# Reading a nanobody interface, mutant by mutant

The starting design is a nanobody that finds no reliable resting place on its target, a bacterial OmpA-like domain-containing protein. All structures and outcomes here are computed predictions, not measurements, and real binding may differ.

Target sequence: MRQLTEITVSGYFSQEIDFPAVLQRQSQALQDLVRDEVIAPLAGAETVPGDGKFCVVTIIGHSDRVDTPGLTSEQRRAQELNASQLRAESAQAFLFSELFALVQGAGGTPPVDLASTQNGAIWTVAVGAADLIHTVPANETQRRENRRVVFQVSAFTP

Starting nanobody: QLQLVESGGGLVQPGGSLRLSCEASGFIFRDNPIYWYRQAPGKQRELVAFIFINRFTIYADSVKGRFTISRDNAKNTVYLQMNSLRPEDTAIYYCAKDDDDEEGEKYYWGKGTPVTVSS

Predicted starting complex, target first:
């Protein structure tokens, strides 16, 4: 059975990049979704080699529009891309840490790093401010909604 | 308490060099990008340089190639090395960090360190 799931975690403060801190501020329901729909399939794919399970997680990092006076358009786009990259990488590191713990706790041999995974993969994509939820945000709350990571999970169970 | 304390300013002749320091406390320094701004008499504050947590840097065109921003996370300090100084670099130099209070100021500012480039 193939499962396709998309989960958004938003609410980053300006220049904040630390995914665990952002996740901790979310409702318990969203924290449970990340655990159950992102981390668990990923760990399941790594626990028993050769059982035919696969899981690919693509983490898409987003920024808000940078409008800092005195920056050129090129500098603004570069800062947007950099922030989105770091958000995606922070989320990737968190997923790997959780994957490690779950595989070990289930009696498997956890991968020692991201390059050592067998049937699981965690990819990052940085899009800067190329895909805004609010193209003209009215307030800081809307800006925090633009600052987000999106988990796209493709899981397969025989 | 959050503090940003600039130092290292002074009087220097054109073509000279200065190194400014910004010592930070009251927040997790290594998780925060830091800005250098300057304000010349009668002008608005303008960005000079910006350093992100991964040491990604941005420089204003007017200082590019002459100024270098760097950070030392062990000392909670950001530096601005200013070379080939010109009279138009005369200003009060401030370090700053983002303030994410929805209702508050956009930046937390240091008190500034004056730099005068003059014969």
């Amino acid at each position: 059975m193939r499962q396709l799931t998309e989960i958004t975690v938003s609410g980053y403060f300006s220049q904040e990049i630390d995914f665990p801190a952002v996740l901790q501020r979310q409702s318990q329901a969203l924290q449970d979704l990340v655990r159950d729909e992102v981390i668990a399939p990923l760990a399941g794919a790594e626990t028993v080699p050769g059982d035919g399970k696969f899981c690919v997680v693509t983490i898409i990092g987003h920024s808000d529009r940078v409008d800092t006076p005195g920056l050129t358009s090129e500098q603004r786009r570069a800062q947007e891309l950099n922030a989105s990259q770091l958000r995606a990488e922070s989320a990737q590191a968190f997923l790997f840490s959780e994957l490690f713990a779950l595989v070990q706790g289930a009696g498997g041999t956890p991968p020692v790093d991201l390059a050592s995974t067998q049937n699981g993969a965690i990819w990052t994509v940085a899009v800067g401010a190329a895909d805004l939820i609010h193209t003209v945000p009215a307030n800081e709350t809307q800006r925090r909604e633009n600052r987000r990571v999106v988990f796209q999970v493709s899981a397969f169970t025989p | 308490q959050l503090q940003l304390v600039e130092s290292g300013g002074g009087l220097v002749q054109p073509g000279g060099s200065l190194r400014l320091s910004c010592e930070a406390s009251g927040f997790i320094f290594r998780d925060n990008p830091i800005y250098w701004y300057r304000q010349a008499p009668g002008k608005q504050r303008e960005l000079v340089a910006f350093i992100f947590i991964n040491r990604f840097t941005i420089y204003a065109d007017s200082v590019k190639g002459r100024f270098t921003i760097s950070r030392d996370n062990a000392k909670n300090t950001v530096y601005l090395q200013m070379n080939s100084l010109r009279p138009e670099d005369t200003a009060i130099y401030y370090c700053a960090k983002d303030d994410d209070d929805e209702e508050g100021e956009k930046y937390y500012w240091g008190k500034g360190t004056p730099v005068t480039v003059s014969s």

Residues are numbered sequentially along each chain, not by an antibody scheme. Each mutant is compared with the template, the best design so far.

## 1. Position 106

What does K to R at position 106, in CDR3, do for a binder with no settled contacts? The modelled interaction gets stronger, and this mutant becomes the template. R106 forms a salt bridge with target D67, perhaps because arginine's broad charged tip meets the carboxylate more readily than lysine's.

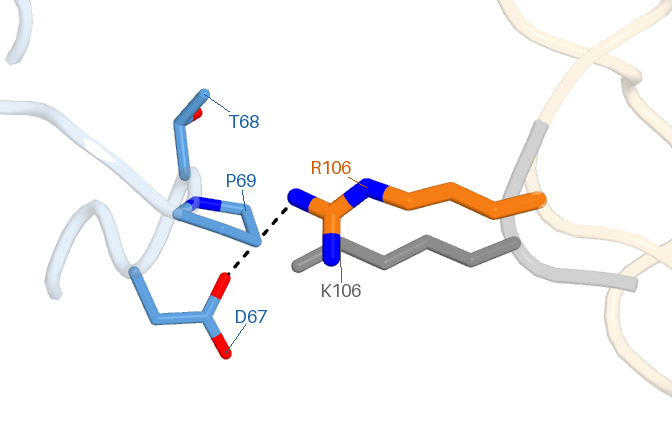
K to R at position 106 beside target D67, T68 and P69, with the old side chain gray, the new orange and target residues blue. In every panel, a dashed line is a polar contact in that particular model; only those that persist from model to model count as bonds in the text.

## 2. Position 35

In CDR1, Y35 only grazes target Q15 and T68, so what follows from Y to P at position 35? The mutant comes out far behind in the prediction. It has no dependable placement, possibly because proline distorts the backbone supporting the binding loops.

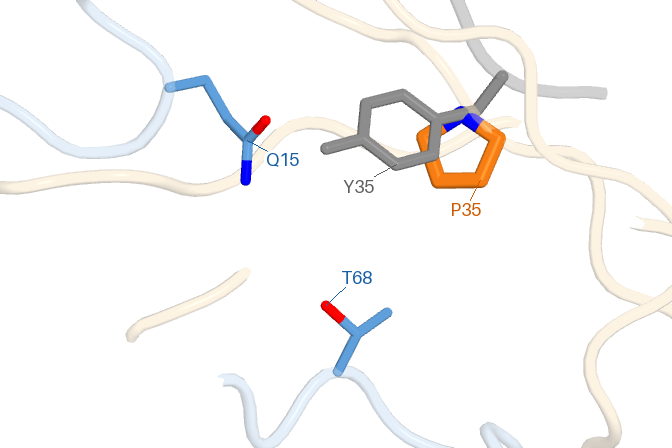
Y to P at position 35, near target Q15 and T68.

## 3. Positions 54 and 58

In CDR2, N54 hydrogen-bonds to target N82 and rests against L86, while I58 lies on target L71 and Q75. How do N to L at position 54 and I to V at position 58 fare? They are predicted to destabilize the complex greatly, and no clear pose remains. Leucine's side chain cannot hydrogen-bond and valine has less reach, so either could be responsible.

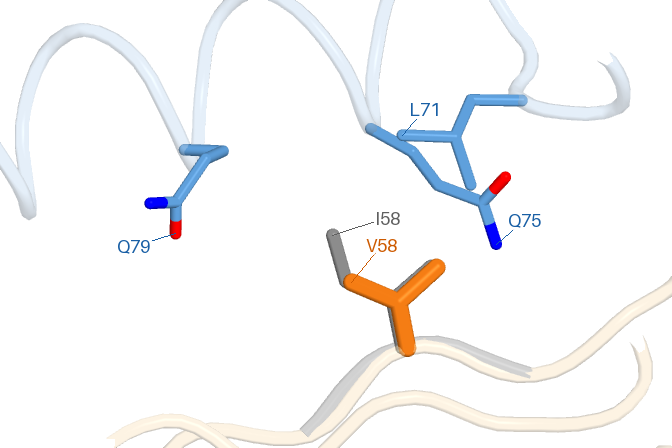
I to V at position 58, overlaid on the template's pose near target L71, Q75 and Q79.

## 4. Positions 31 and 100

Neither D31 in CDR1 nor D100 in CDR3 touches the target consistently. What happens with D to K at position 31 and D to W at position 100? The mutant is more likely to bind, by the model, and both substitutions carry forward.

W100 lies against target F13, S14 and E16 and hydrogen-bonds to the S14 backbone, while K31 brushes target D18. The pose shifts: binder F52 meets target Q79, and binder D101 and E102 make backbone hydrogen bonds to target R144. Binder P33, L47 and F52 leave target Q15, L71 and I17, respectively. Both substitutions remove negative charge near an acidic target loop, which may help.

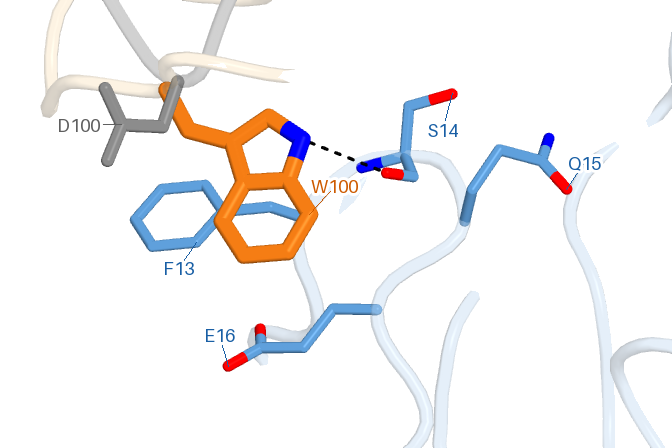
D to W at position 100, beside target F13 through E16.

## 5. Positions 58 and 100

With I58 on target L71 and Q75, and W100 on the target's F13 loop, what comes of I to L at position 58 and W to Y at position 100? The modelled interaction gets weaker. L58 adds target Q79 and packing grows elsewhere, but Y100 keeps only F13, and binder D101 releases target R144. The lost hydrogen bonds may outweigh the gains.

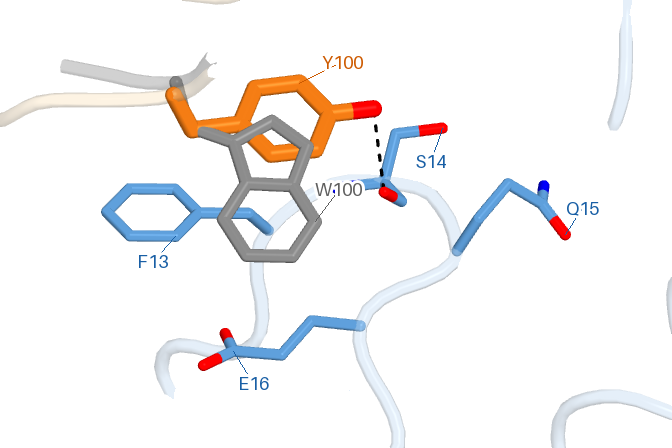
W to Y at position 100, beside target F13 through E16.

## 6. Position 100

What about W to Q at position 100 alone, replacing the ring that touches target F13, S14 and E16? This mutant falls behind in the prediction. Q100 retains only F13, and binder E102 loses its bond to target R144. Glutamine can donate a hydrogen bond, but tryptophan's rigid ring probably positions its donor better.

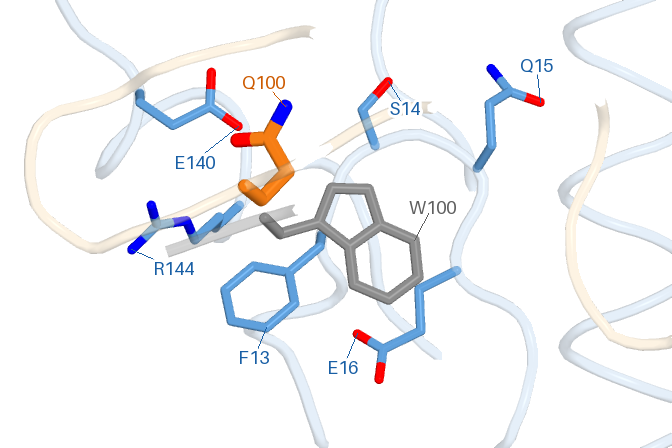
W to Q at position 100, with target F13 through E16, E140 and R144.

## 7. Positions 31 and 100

Binder K31 skims target D18, and W100 bonds to target S14. Where do K to L at position 31 and W to D at position 100 lead? Binding becomes less likely, by the model, and the placement turns uncertain. Losing the ring or becoming more negative near target E16 and D18 could explain it.

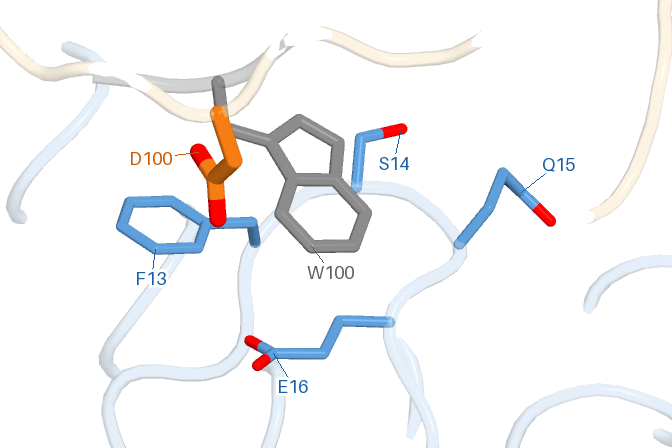
W to D at position 100, overlaid on the template's pose beside target F13 through E16.

## 8. Positions 54 and 102

Binder N54 contacts target N82 and L86, and the E102 backbone bonds to target R144. How does the complex respond to N to F at position 54 and E to D at position 102? The modelled interaction gets much weaker, with no settled pose. Phenylalanine may crowd a small polar site, though the shorter acid could contribute.

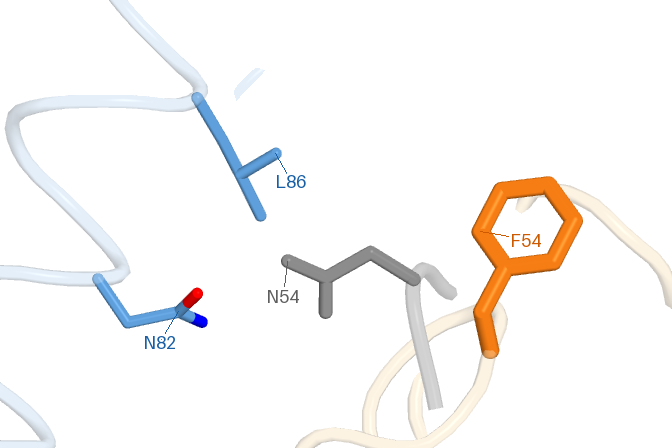
N to F at position 54, overlaid on the template's pose near target N82 and L86.

## 9. Position 100

What does W to P at position 100 do where tryptophan meets target F13, S14 and E16? It is predicted to destabilize the complex severely. The binder has no reliable position, plausibly because proline removes the indole ring and also constrains CDR3.

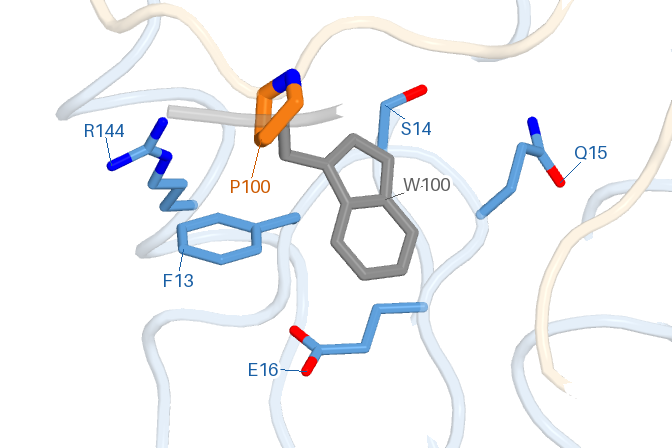
W to P at position 100, with target F13 through E16 and R144.

## 10. Position 52

In CDR2, F52 presses against target Q15 and Q79. How does F to S at position 52 turn out? The mutant is far less likely to bind, by the model. No definite pose survives, suggesting that serine is too small to fill the space between the target's loop and helix.

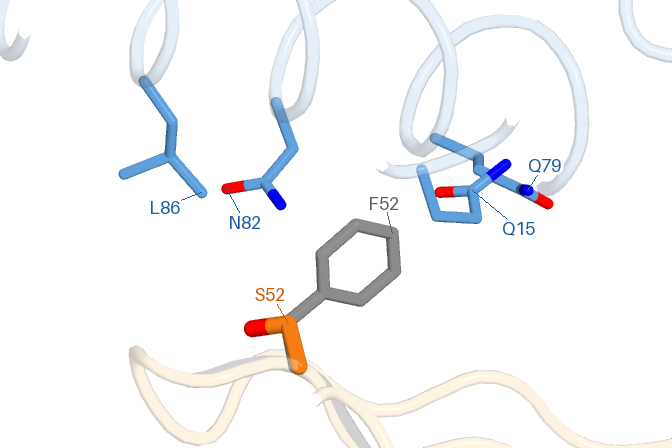
F to S at position 52, overlaid on the template's pose near target Q15, Q79, N82 and L86.

## 11. Positions 100 and 101

Binder W100 covers the target's F13 loop, and the D101 backbone bonds to target R144. What if W to P at position 100 accompanies D to T at position 101? The pair lands far behind in the prediction, without a clear pose. Proline alone does likewise, so threonine shows no sign of compensating.

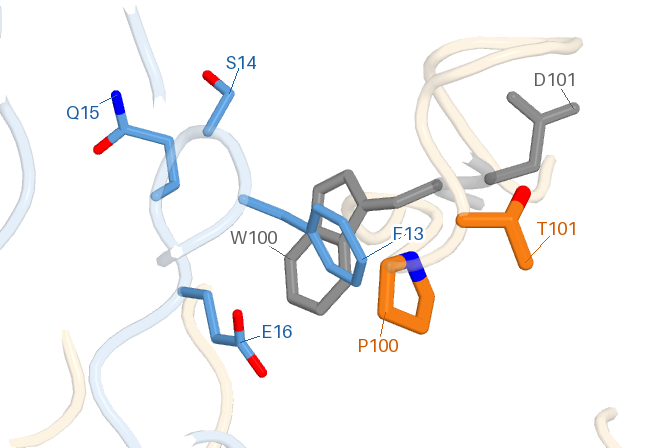
W to P at position 100 and D to T at position 101, beside target F13 through E16.

## 12. Positions 100 and 104

In CDR3, W100 holds the target's F13 loop while G104 lightly touches target E140 and R144. What results from W to R at position 100 and G to P at position 104? The modelled interaction weakens. R100 merely grazes F13, P104 makes no lasting contact, and CDR3 loses hydrogen bonds to target S14 and R144. Packing regained elsewhere apparently cannot offset this.

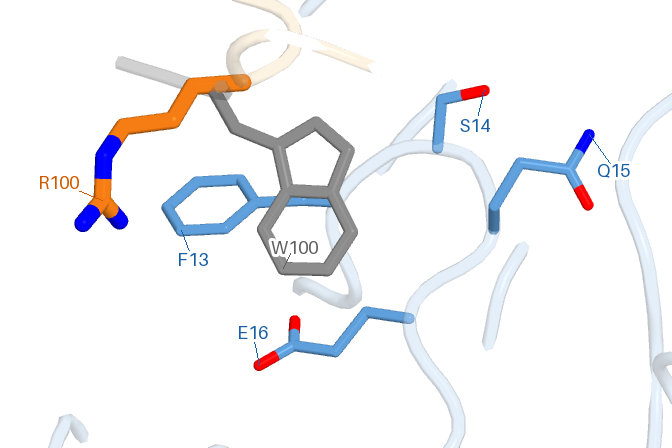
W to R at position 100, beside target F13 through E16.

## 13. Positions 53 and 55

In CDR2, I53 leans on target I17 and R55 has no regular partner. What is the effect of I to V at position 53 and R to D at position 55? They are predicted to stabilize the complex greatly, and both enter the template.

V53 still touches I17, and D55 remains unpartnered. Binder P33, L47 and F52 regain target Q15, L71 and I17, while W100's packing on target S14 and the backbone bonds to target R144 disappear. The binder may sit better overall, but the contacts do not explain so large a gain or separate the substitutions.

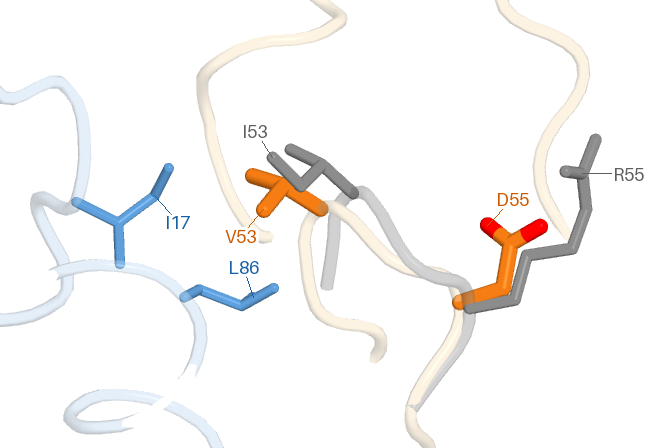
I to V at position 53 and R to D at position 55, near target I17 and L86.

## 14. Positions 58 and 59

Binder I58 touches target L71 and Q75, and its neighbor Y59 bonds to Q75 through its backbone. How do I to L at position 58 and Y to W at position 59 compare? They come out behind in the prediction. Local contacts persist and L58 adds target Q79, but binder R106 loses its salt bridge to target D67, perhaps through a subtle repositioning.

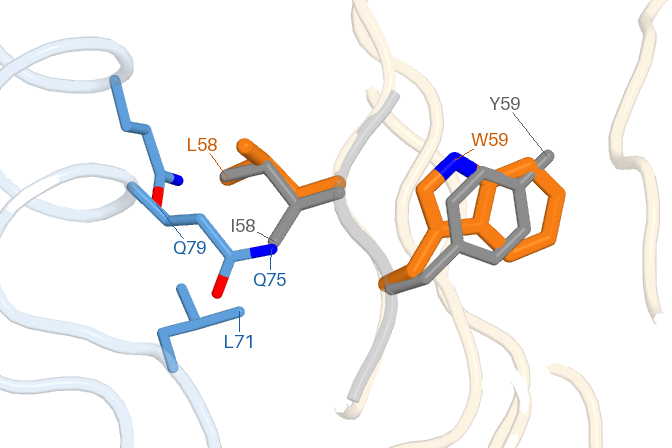
I to L at position 58 and Y to W at position 59, near target L71, Q75 and Q79.

## 15. Position 100

Binder W100 now rests on target F13 and E16, still bonded to the S14 backbone. What does W to L at position 100 bring? Binding is much less likely, by the model. L100 touches only F13, and the salt bridge to target D67 breaks. A hydrophobic side chain alone seems insufficient here.

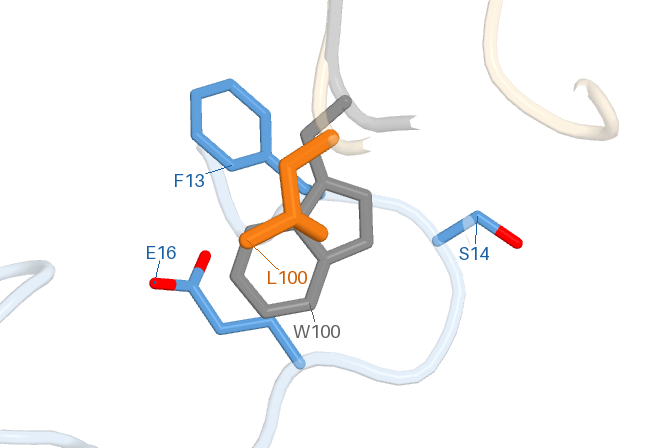
W to L at position 100, beside target F13, S14 and E16.

## 16. Positions 56 and 59

In CDR2, F56 spans target A78, Q79 and N82, and the Y59 backbone bonds to target Q75. What follows F to H at position 56 and Y to H at position 59? The modelled interaction gets far weaker. H59 keeps the backbone bond, but H56 only brushes Q79 and N82, and binder F52 leaves target I17 and L86. A smaller, more polar ring may cover this helix poorly, though neither substitution is tested alone.

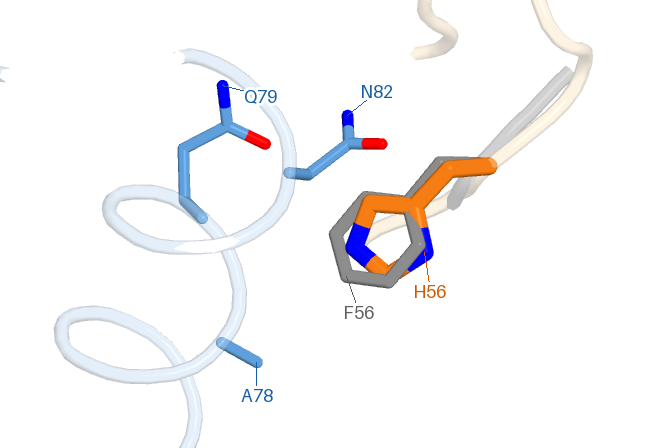
F to H at position 56, near target A78, Q79 and N82.

## 17. Positions 100 and 106

With W100 on the target's F13 loop and R106 paired with target D67, how do W to G at position 100 and R to T at position 106 fare? They are predicted to destabilize the complex. G100 scarcely reaches F13, and T106 has no stable partner. New contacts, from binder D98 to target S14 and binder E102 to target F13 and R144, may soften the loss.

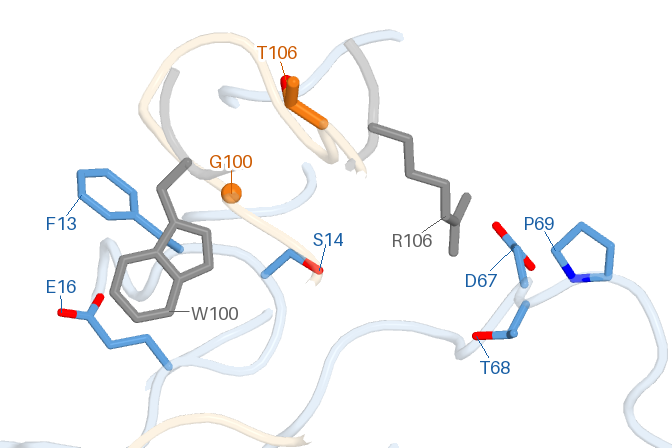
W to G at position 100 and R to T at position 106, with target F13, S14, E16 and D67 through P69.

## What the predictions favor

The best design is mutant 13, carrying K31, V53, D55, W100 and R106: QLQLVESGGGLVQPGGSLRLSCEASGFIFRKNPIYWYRQAPGKQRELVAFIFVNDFTIYADSVKGRFTISRDNAKNTVYLQMNSLRPEDTAIYYCAKDDWDEEGERYYWGKGTPVTVSS

It comes out far ahead of the start in the prediction, with moderate confidence in its interface.

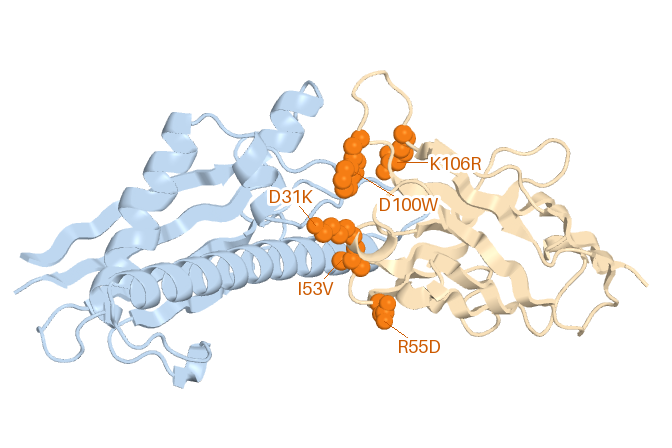
The whole final complex, with the target pale blue, the binder pale orange and side chains that differ from the start as orange spheres.

The predictions favor a largely hydrophobic CDR2 against the target helix. Position 52 wants bulk: F52 reaches target Q15, I17, Q79, A83 and L86. Aromatic F56, branched I58 and the small polar N54, bonded to target N82, also look worth keeping, although their evidence comes from paired substitutions.

Against the target's F13 loop, tryptophan is favored at position 100, offering both a broad ring and a hydrogen bond to the S14 backbone. Complementary charges complete the modelled interface, with binder R106, K31 and E102 pairing with target D67, D18 and R144. V53 and D55 are favored together, for unclear reasons. The predictions discourage proline at binder positions 35 and 100, serine at 52, and giving up a hydrogen bond or salt bridge for extra packing.